# Reading substitutions in a nanobody against TFB5

The target is general transcription and DNA repair factor IIH subunit TFB5, from Protostomia.

Target sequence: MVYVLKGVLVECDPPMKQLLLKLNETKALGETFVLSDLDDSHLFIDSRFVKALQDKIDETMDKIHFPLEASNLESFN

Starting nanobody, numbered sequentially: QVQLQESGGGSVQAGGSLKLSCAASGRTIRNYSIGWFRQAPGQDREFVATIFSSGVPSYADSVKGRFTISRDNAKNTGYLQMNSLKPEDTAVYYCAARERGYISFEYDFAYWGQGTQVTVSS

The two are predicted to dock like this:
């Protein structure tokens, strides 16, 4: 059986993209998940990690958002 | 909550063109991704195209070069221009939408229209 790796296009602001690249580099989800770095706001990622990545970002942003109103404004740029 | 209504479906001969519209109501689509999916009888729903809130599009390989997704935020409407249609493009086409989050995925949608039939005759 030949496994075909499914990729998913992701869009995010450049600061968030840098966070995703750091999570990939440090293997924060257990292994690397970035298949291609496309441009300042886009990555192509391994579809198997979509749920884990979303959960990690939600967790991270919940910790940051509790004390700061300014980070909410930046998140909607 | 956003509601979506597709239009523009119909029957055409192979090689013909159709333009589908996805009219949104309830909320402005300015901060939404808009997507198109299709489903032929007895098959799973298939991704066709996405346009992010930024205006950046992505396409399934099977339609790349033939289909063009676009959006007009002022009219609160998304579009799918389908050229060089083939019989295998015959399906019910669904519009979908999702509000932009911290990260947006090309296939992740929360709101769906009712669908519009496209039939391509050989």
């Amino acid at each position: 059986m030949v496994y075909v790796l499914k990729g998913v296009l992701v869009e995010c602001d450049p600061p968030m993209k840098q966070l995703l690249l750091k999570l990939n580099e440090t293997k924060a989800l257990g292994e690397t998940f970035v298949l291609s770095d496309l441009d300042d706001s886009h990555l192509f990622i391994d579809s198997r990690f979509v749920k884990a990545l979303q959960d990690k970002i939600d967790e991270t942003m919940d910790k940051i958002h509790f004390p700061l109103e300014a980070s909410n404004l930046e998140s909607f740029n | 909550q956003v509601q979506l209504q597709e239009s523009g479906g119909g029957s055409v001969q192979a090689g013909g063109s159709l333009k589908l519209s996805c009219a949104a109501s309830g909320r402005t689509i300015r901060n939404y991704s808009i997507g198109w999916f299709r489903q032929a009888p007895g098959q799973d729903r298939e991704f066709v195209a996405t346009i992010f809130s930024s205006g950046v599009p992505s396409y399934a390989d099977s339609v790349k070069g033939r289909f063009t997704i676009s959006r007009d935020n002022a009219k609160n409407t998304g579009y799918l221009q389908m050229n060089s249609l083939k019989p295998e493009d015959t399906a019910v086409y669904y519009c979908a939408a999702r509000e932009r989050g911290y990260i947006s995925f090309e296939y992740d949608f929360a709101y769906w229209g009712q669908g519009t039939q496209v039939t391509v005759s050989s």

All structures and outcomes here are a model's predictions, not experimental measurements.

## 1. Tyr102Arg and Ile103Leu

In the nanobody's CDR3, Tyr102 lies against target Met16, Ile57 and Met61, and Ile103 against target Cys12, Met16, Leu53 and Gln54. The mutant ranks worse than the starting design, which remains the current lead. It has no reliable pose. Changing these neighbors together may disturb their fit against the target's helices.

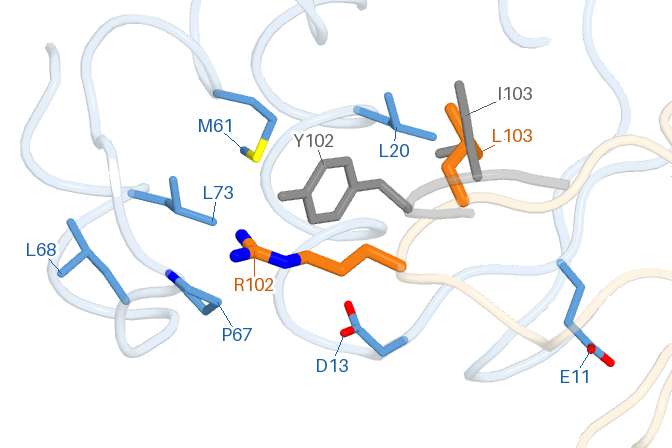
Tyr102Arg and Ile103Leu near target Asp13, Leu20 and Met61, with old side chains gray, new ones orange and target residues blue. Each close-up shows one of several predicted models, with close polar atoms joined by dashes; the text goes by what most predictions agree on, which may be fewer bonds.

## 2. Phe52Ile and Phe105Leu

Phe52 in CDR2 rests on the target strand at Leu9 and Glu11, while Phe105 in CDR3 covers target Val8, Val10 and Val50. This pair scores far below the current lead and cannot be placed confidently. Both replacements are hydrophobic, so ring size or shape probably matters at one site or both.

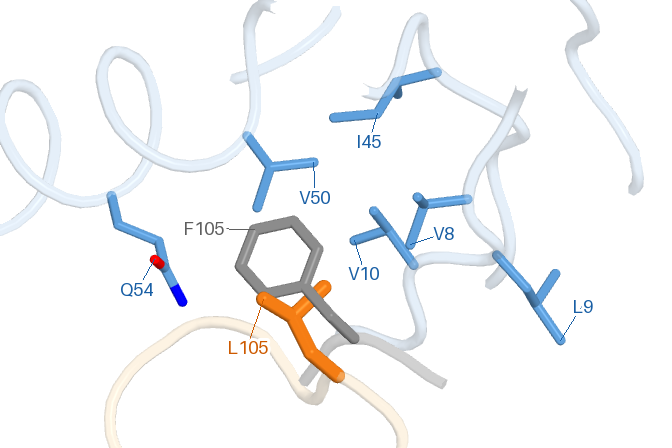
Phe105Leu beside target Val8, Val10, Ile45 and Val50.

## 3. Tyr102Gly and Ser104Tyr

Tyr102 touches the target's helices, and CDR3 Ser104 forms a backbone-to-backbone hydrogen bond with target Glu11. The substitutions are predicted to be very harmful, leaving the pose uncertain. Glycine removes a side chain and loosens the loop, while tyrosine may crowd the backbone pairing.

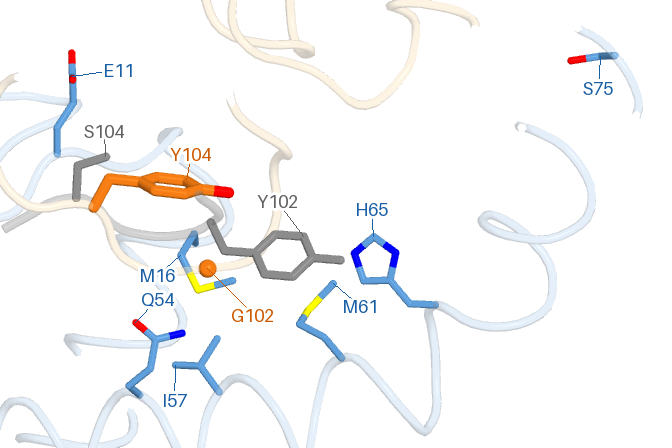
Tyr102Gly and Ser104Tyr with target Glu11, Met16, Ile57 and Met61.

## 4. Arg100Met and Tyr107Met

In CDR3, Arg100 makes a salt bridge to target Asp13, and Tyr107 leans on target Val8. The mutant ranks far worse, with no dependable pose. Methionine cannot keep the charge pairing, though either substitution could be responsible.

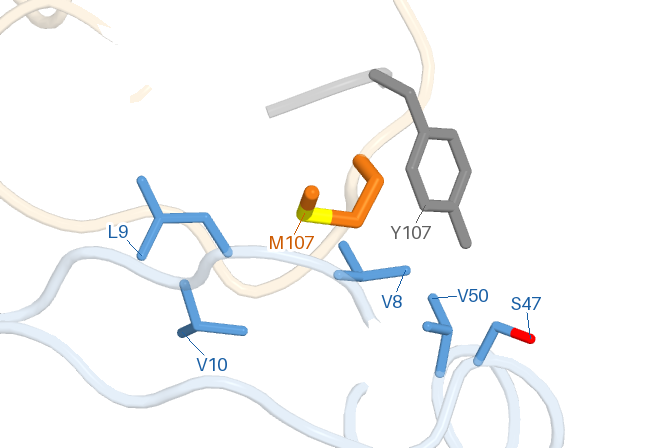
Tyr107Met overlaid on the earlier design's pose, near target Val8, Ser47 and Val50.

## 5. Ile103Trp and Phe105Asp

Ile103 and Phe105 both meet largely hydrophobic surface, including target Leu53 and Val50 respectively. The result falls far below the current lead, and the model finds no convincing arrangement. Tryptophan may be too bulky, and burying aspartate among valines would be costly.

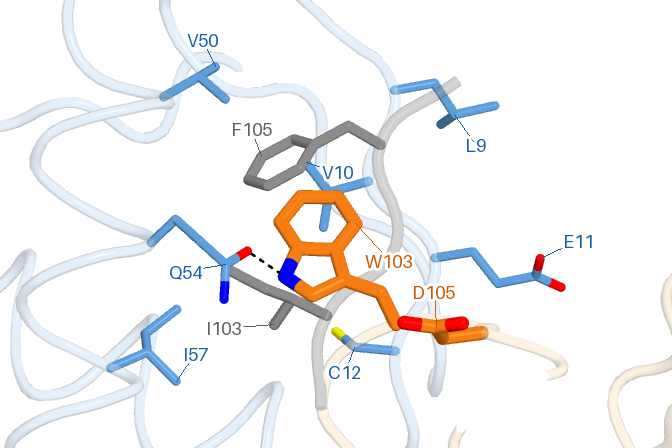
Ile103Trp and Phe105Asp among target Val10, Cys12, Val50 and Ile57.

## 6. Glu106Gln and Tyr107Asn

CDR3 Glu106 touches target Val8 and Leu9 and hydrogen-bonds to the Leu9 backbone, partly through its own backbone. Tyr107 also touches Val8. This mutant scores far above the starting design and becomes the current lead, so both substitutions carry forward.

Gln106 and Asn107 keep the same contacts, but nearby packing changes. Ile103 trades target Cys12 and Gln54 for Val10 and Leu20, and Phe105 reaches target Ile45. Removing a charge and a bulky ring may let the loop settle into the hydrophobic surface, although neither substitution is tested alone.

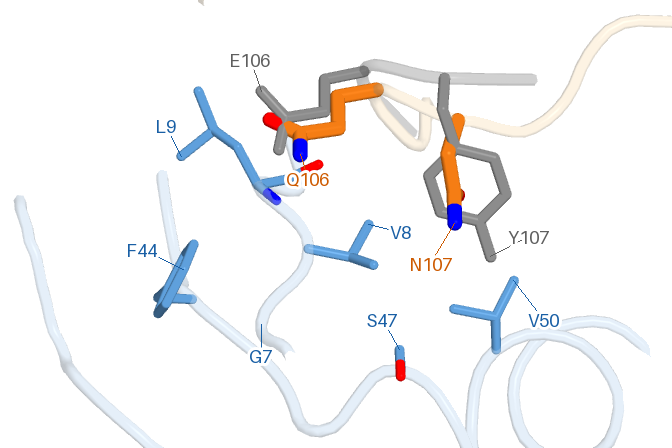
Glu106Gln and Tyr107Asn beside target Gly7, Val8 and Leu9.

## 7. Phe52Tyr and Arg98Asn

Phe52 sits on target Leu9 and Glu11, whereas CDR3 Arg98 has no lasting target contact. The mutant ranks far worse than the current lead.

The pose shifts. Tyr52 hydrogen-bonds to the target's Cys12 backbone and touches Cys12 and Asp13. Arg100 gains a salt bridge to target Asp58, and Tyr102 a backbone bond to Asp13. However, CDR2 loses its Ser54 bond to target Glu11 and its Val56 contact with target His42, while Ile103 leaves Leu53. The new polar contacts apparently do not compensate.

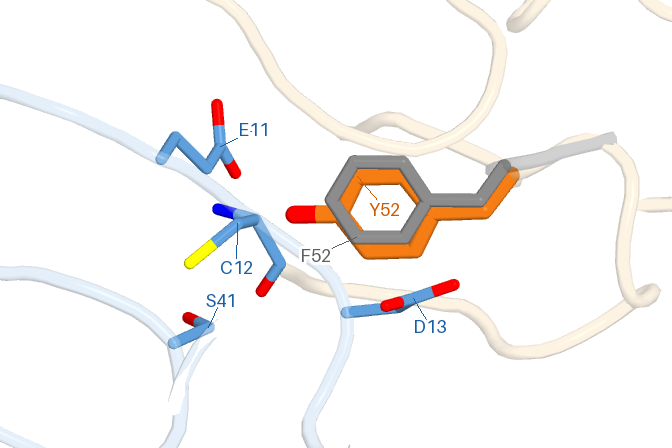
Phe52Tyr near target Glu11, Cys12 and Asp13, with the old binder overlaid on the new pose.

## 8. Phe52Arg and Tyr102Ile

These substitutions replace the rings against target Leu9 and Glu11 (Phe52) and against the helices (Tyr102). Together they are predicted to be very harmful, and no clear pose emerges. Arginine could in principle pair with Glu11, but may cover Leu9 poorly.

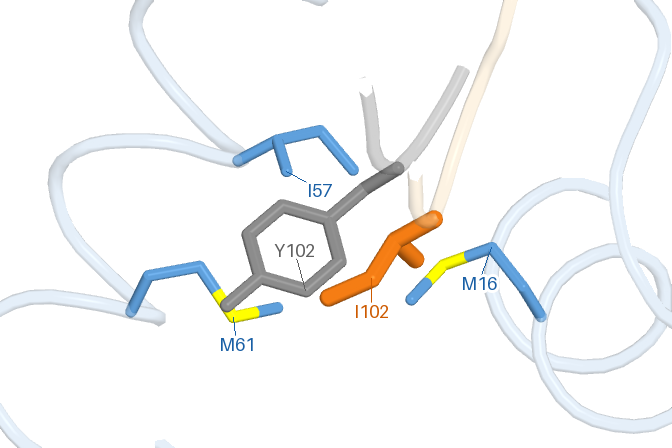
Tyr102Ile facing target Met16, Ile57 and Met61.

## 9. Phe52Val and Arg100Tyr

Phe52 contacts the target strand, while Arg100 has no persistent target partner in the current lead. The mutant scores far lower and lacks a trustworthy pose. Valine may be too short to span Leu9 and Glu11, and tyrosine could alter the shape of CDR3.

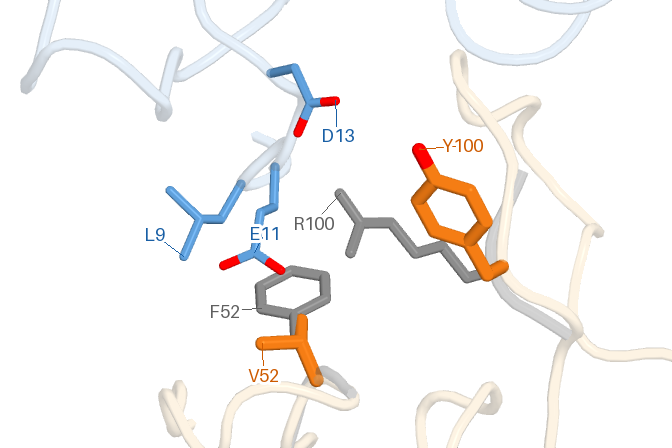
Arg100Tyr and Phe52Val overlaid on the earlier design's pose, with target Leu9, Glu11 and Asp13.

## 10. Ser54His and Ile103Arg

Ser54 hydrogen-bonds to target Glu11, and Ile103 now nestles among target Val10, Met16, Leu20, Leu53 and Ile57. This combination ranks far worse, its placement unresolved. A charge probably suits that hydrophobic pocket badly, and histidine may not reproduce serine's bond.

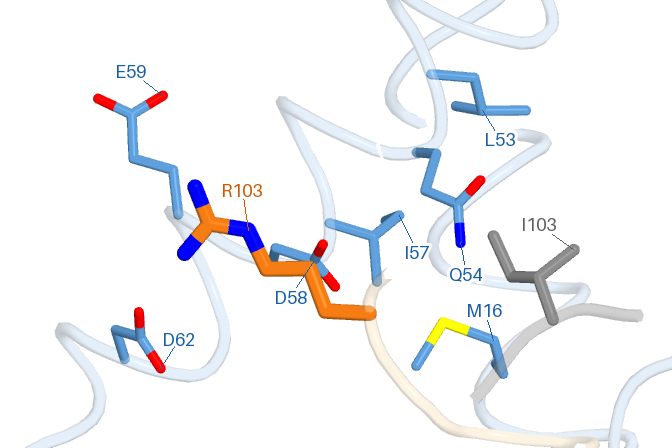
Ile103Arg overlaid on the earlier design's pose, near target Met16, Leu53 and Ile57.

## 11. Phe105Arg and Asp108Ile

Phe105 lies among target Val8, Val10, Ile45, Val50, Leu53 and Gln54, while CDR3 Asp108 only grazes Gln54. The mutant lands far below the current lead, without a credible pose. As with aspartate earlier, a charge at position 105 is a plausible culprit.

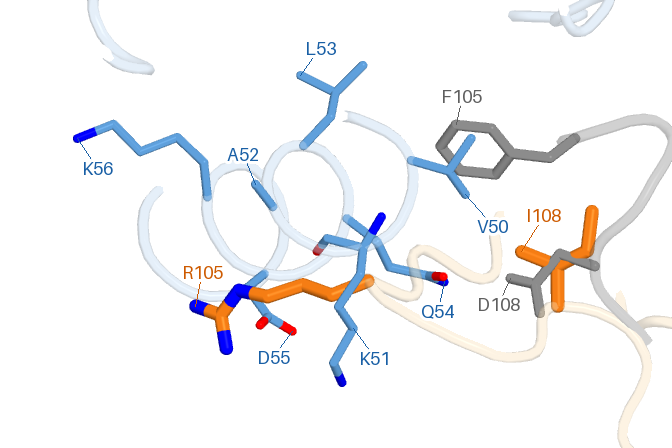
Phe105Arg and Asp108Ile overlaid on the earlier design's pose, beside target Val50, Leu53 and Gln54.

## 12. Tyr102Leu and Ser104Phe

Tyr102 meets target Met16, Ile57 and Met61, and Ser104 pairs with the target's Glu11 backbone. The prediction is that this pair is very harmful, and the docking is uncertain. Both mutants with a ring at position 104 fare badly, hinting at limited room, but both also change Tyr102.

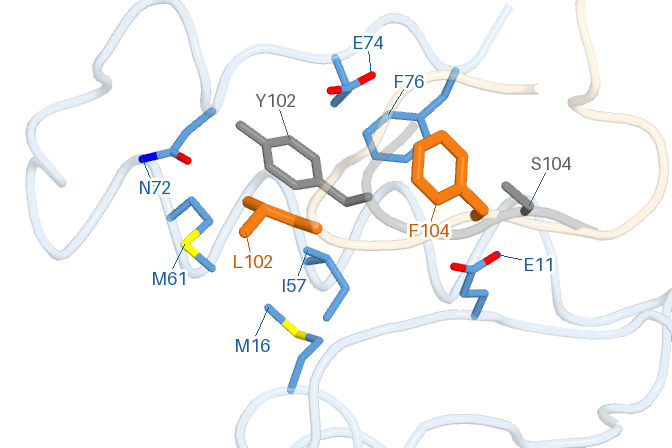
Tyr102Leu and Ser104Phe with target Glu11, Met16, Ile57 and Met61.

## 13. Ile103Leu and Asp108Pro

Ile103 occupies the hydrophobic pocket, and Asp108 brushes target Gln54. The mutant ranks far worse and yields no firm pose. Leucine branches differently from isoleucine and may fit less well, while proline could distort the loop's backbone.

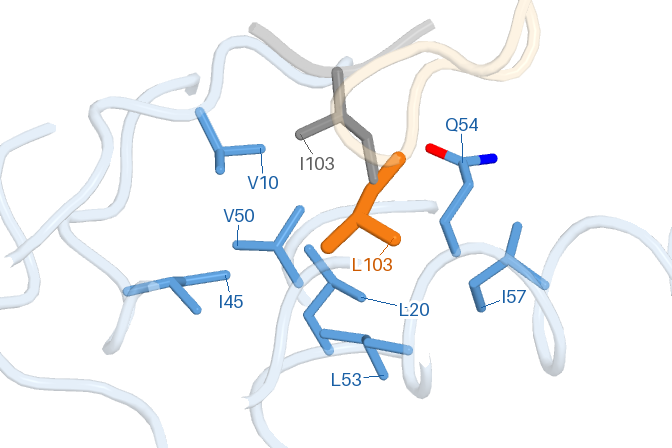
Ile103Leu among target Val10, Leu20, Leu53 and Ile57.

## 14. Tyr102Leu and Asn107Gly

Tyr102 rests on the target's helices, and Asn107 on target Val8. This mutant scores far below the current lead.

Leu102 keeps target Met16 and Met61 but loses Ile57, and Gly107 makes no steady contact. Although nanobody Ser58 gains target Leu9, Ile103 loses Val10 and Leu53. Smaller side chains and a more flexible backbone may leave CDR3 poorly seated.

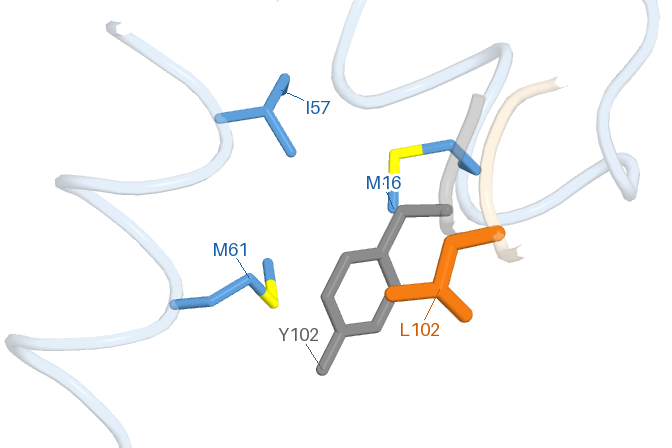
Tyr102Leu against target Met16, Ile57 and Met61.

## 15. Ser58Thr and Ile103Phe

Ser58 in CDR2 lightly touches target Leu9, while Ile103 fills the pocket beside target Leu20. The pair ranks far worse, with no well-defined pose. Phenylalanine, like tryptophan, may be too large here, though threonine's role cannot be separated.

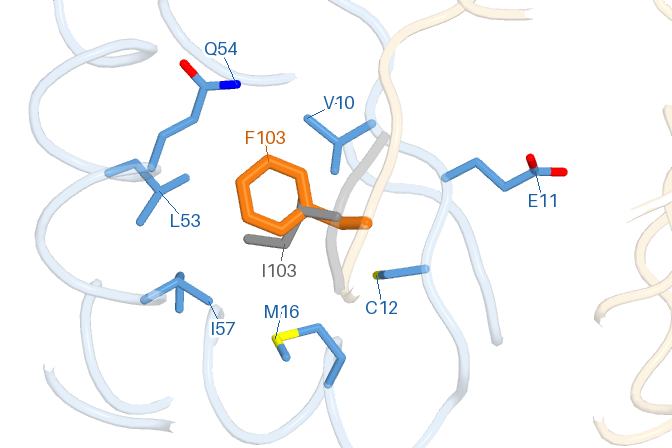
Ile103Phe near target Val10, Met16, Leu53 and Ile57.

## 16. Ser54Gly and Tyr102Phe

Ser54 bonds to target Glu11, and Tyr102 contacts target Met16, Ile57 and Met61. Removing both hydroxyl groups is predicted to be harmful.

Gly54 only skims Glu11, and Phe102 retains the methionines but not Ile57. Phe52 picks up target Val10, which seemingly does not offset the lost hydrogen bond and packing.

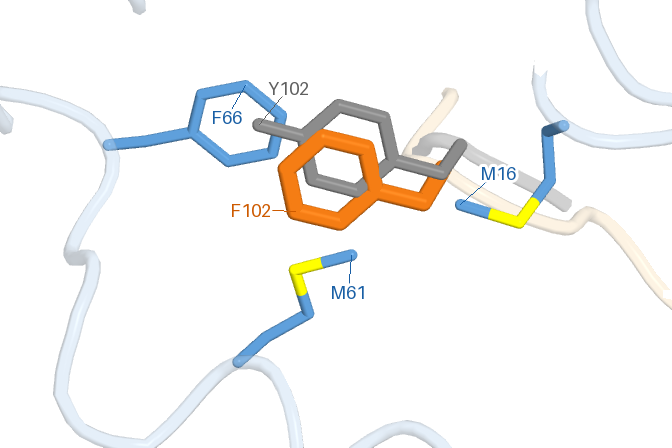
Tyr102Phe near target Met16, Met61 and Phe66, with the old binder overlaid on the new pose.

## 17. Ser33Ala and Tyr102Arg

Ser33 in CDR1 has no stable target contact, and Tyr102 lies on the target's helices. The mutant ranks better and becomes the current lead, keeping both substitutions.

Ala33 also lacks a steady contact. Arg102 leaves the helices for target Asp13, where it packs, forms a salt bridge and makes a backbone-to-backbone hydrogen bond. Ser58 gains target Leu9, and Ile103 regains Cys12 while losing Met16 and Leu53.

The charge pairing is a likely benefit, though Ala33 may contribute indirectly. Tyr102Arg also appears in the first mutant, which ranks worse, but there it accompanies Ile103Leu and lacks Gln106 and Asn107. Its value may depend on that context.

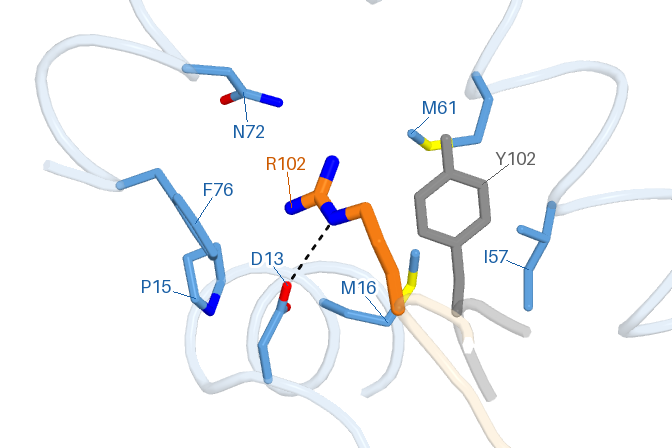
Tyr102Arg with target Asp13, Pro15, Met16 and Met61.

## What TFB5 wants from a binder

The best design carries Ser33Ala, Tyr102Arg, Glu106Gln and Tyr107Asn. It ranks far better than the start, and its predicted interface is moderately confident.

Final sequence: QVQLQESGGGSVQAGGSLKLSCAASGRTIRNYAIGWFRQAPGQDREFVATIFSSGVPSYADSVKGRFTISRDNAKNTGYLQMNSLKPEDTAVYYCAARERGRISFQNDFAYWGQGTQVTVSS

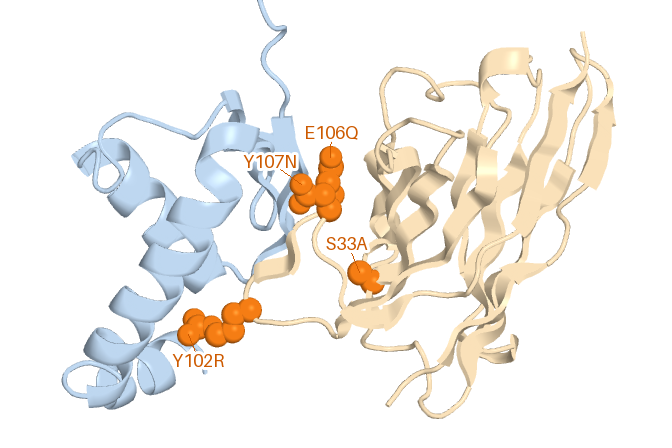
The final complex, with the target pale blue, the nanobody pale orange and side chains that differ from the start as orange spheres.

The predictions favor a CDR3 that runs along the target's strand and the adjoining loop, with backbone bonds from Gln106 to Leu9, Ser104 to Glu11 and Arg102 to Asp13. Beside these, they favor hydrophobic anchors: Ile103 against target Val10, Cys12, Leu20 and Ile57, and Phe105 against the patch around Val8, Ile45 and Val50.

Around those anchors, the preferred side chains are polar: positive at 102 for target Asp13, small at 104, and neutral amides at 106 and 107, with Asp108 hydrogen-bonding to target Gln54. In CDR2, the predictions favor keeping Phe52 on target Leu9 and Glu11 and the Ser54 hydroxyl on Glu11, supported by Val56 on His42 and Ser58 on Leu9.

They disfavor charge or altered shape at 103 and 105, rings at 104, replacing Phe52, and glycine or proline at the interface positions tried. Because every mutant pairs substitutions, these preferences for single positions remain inferences.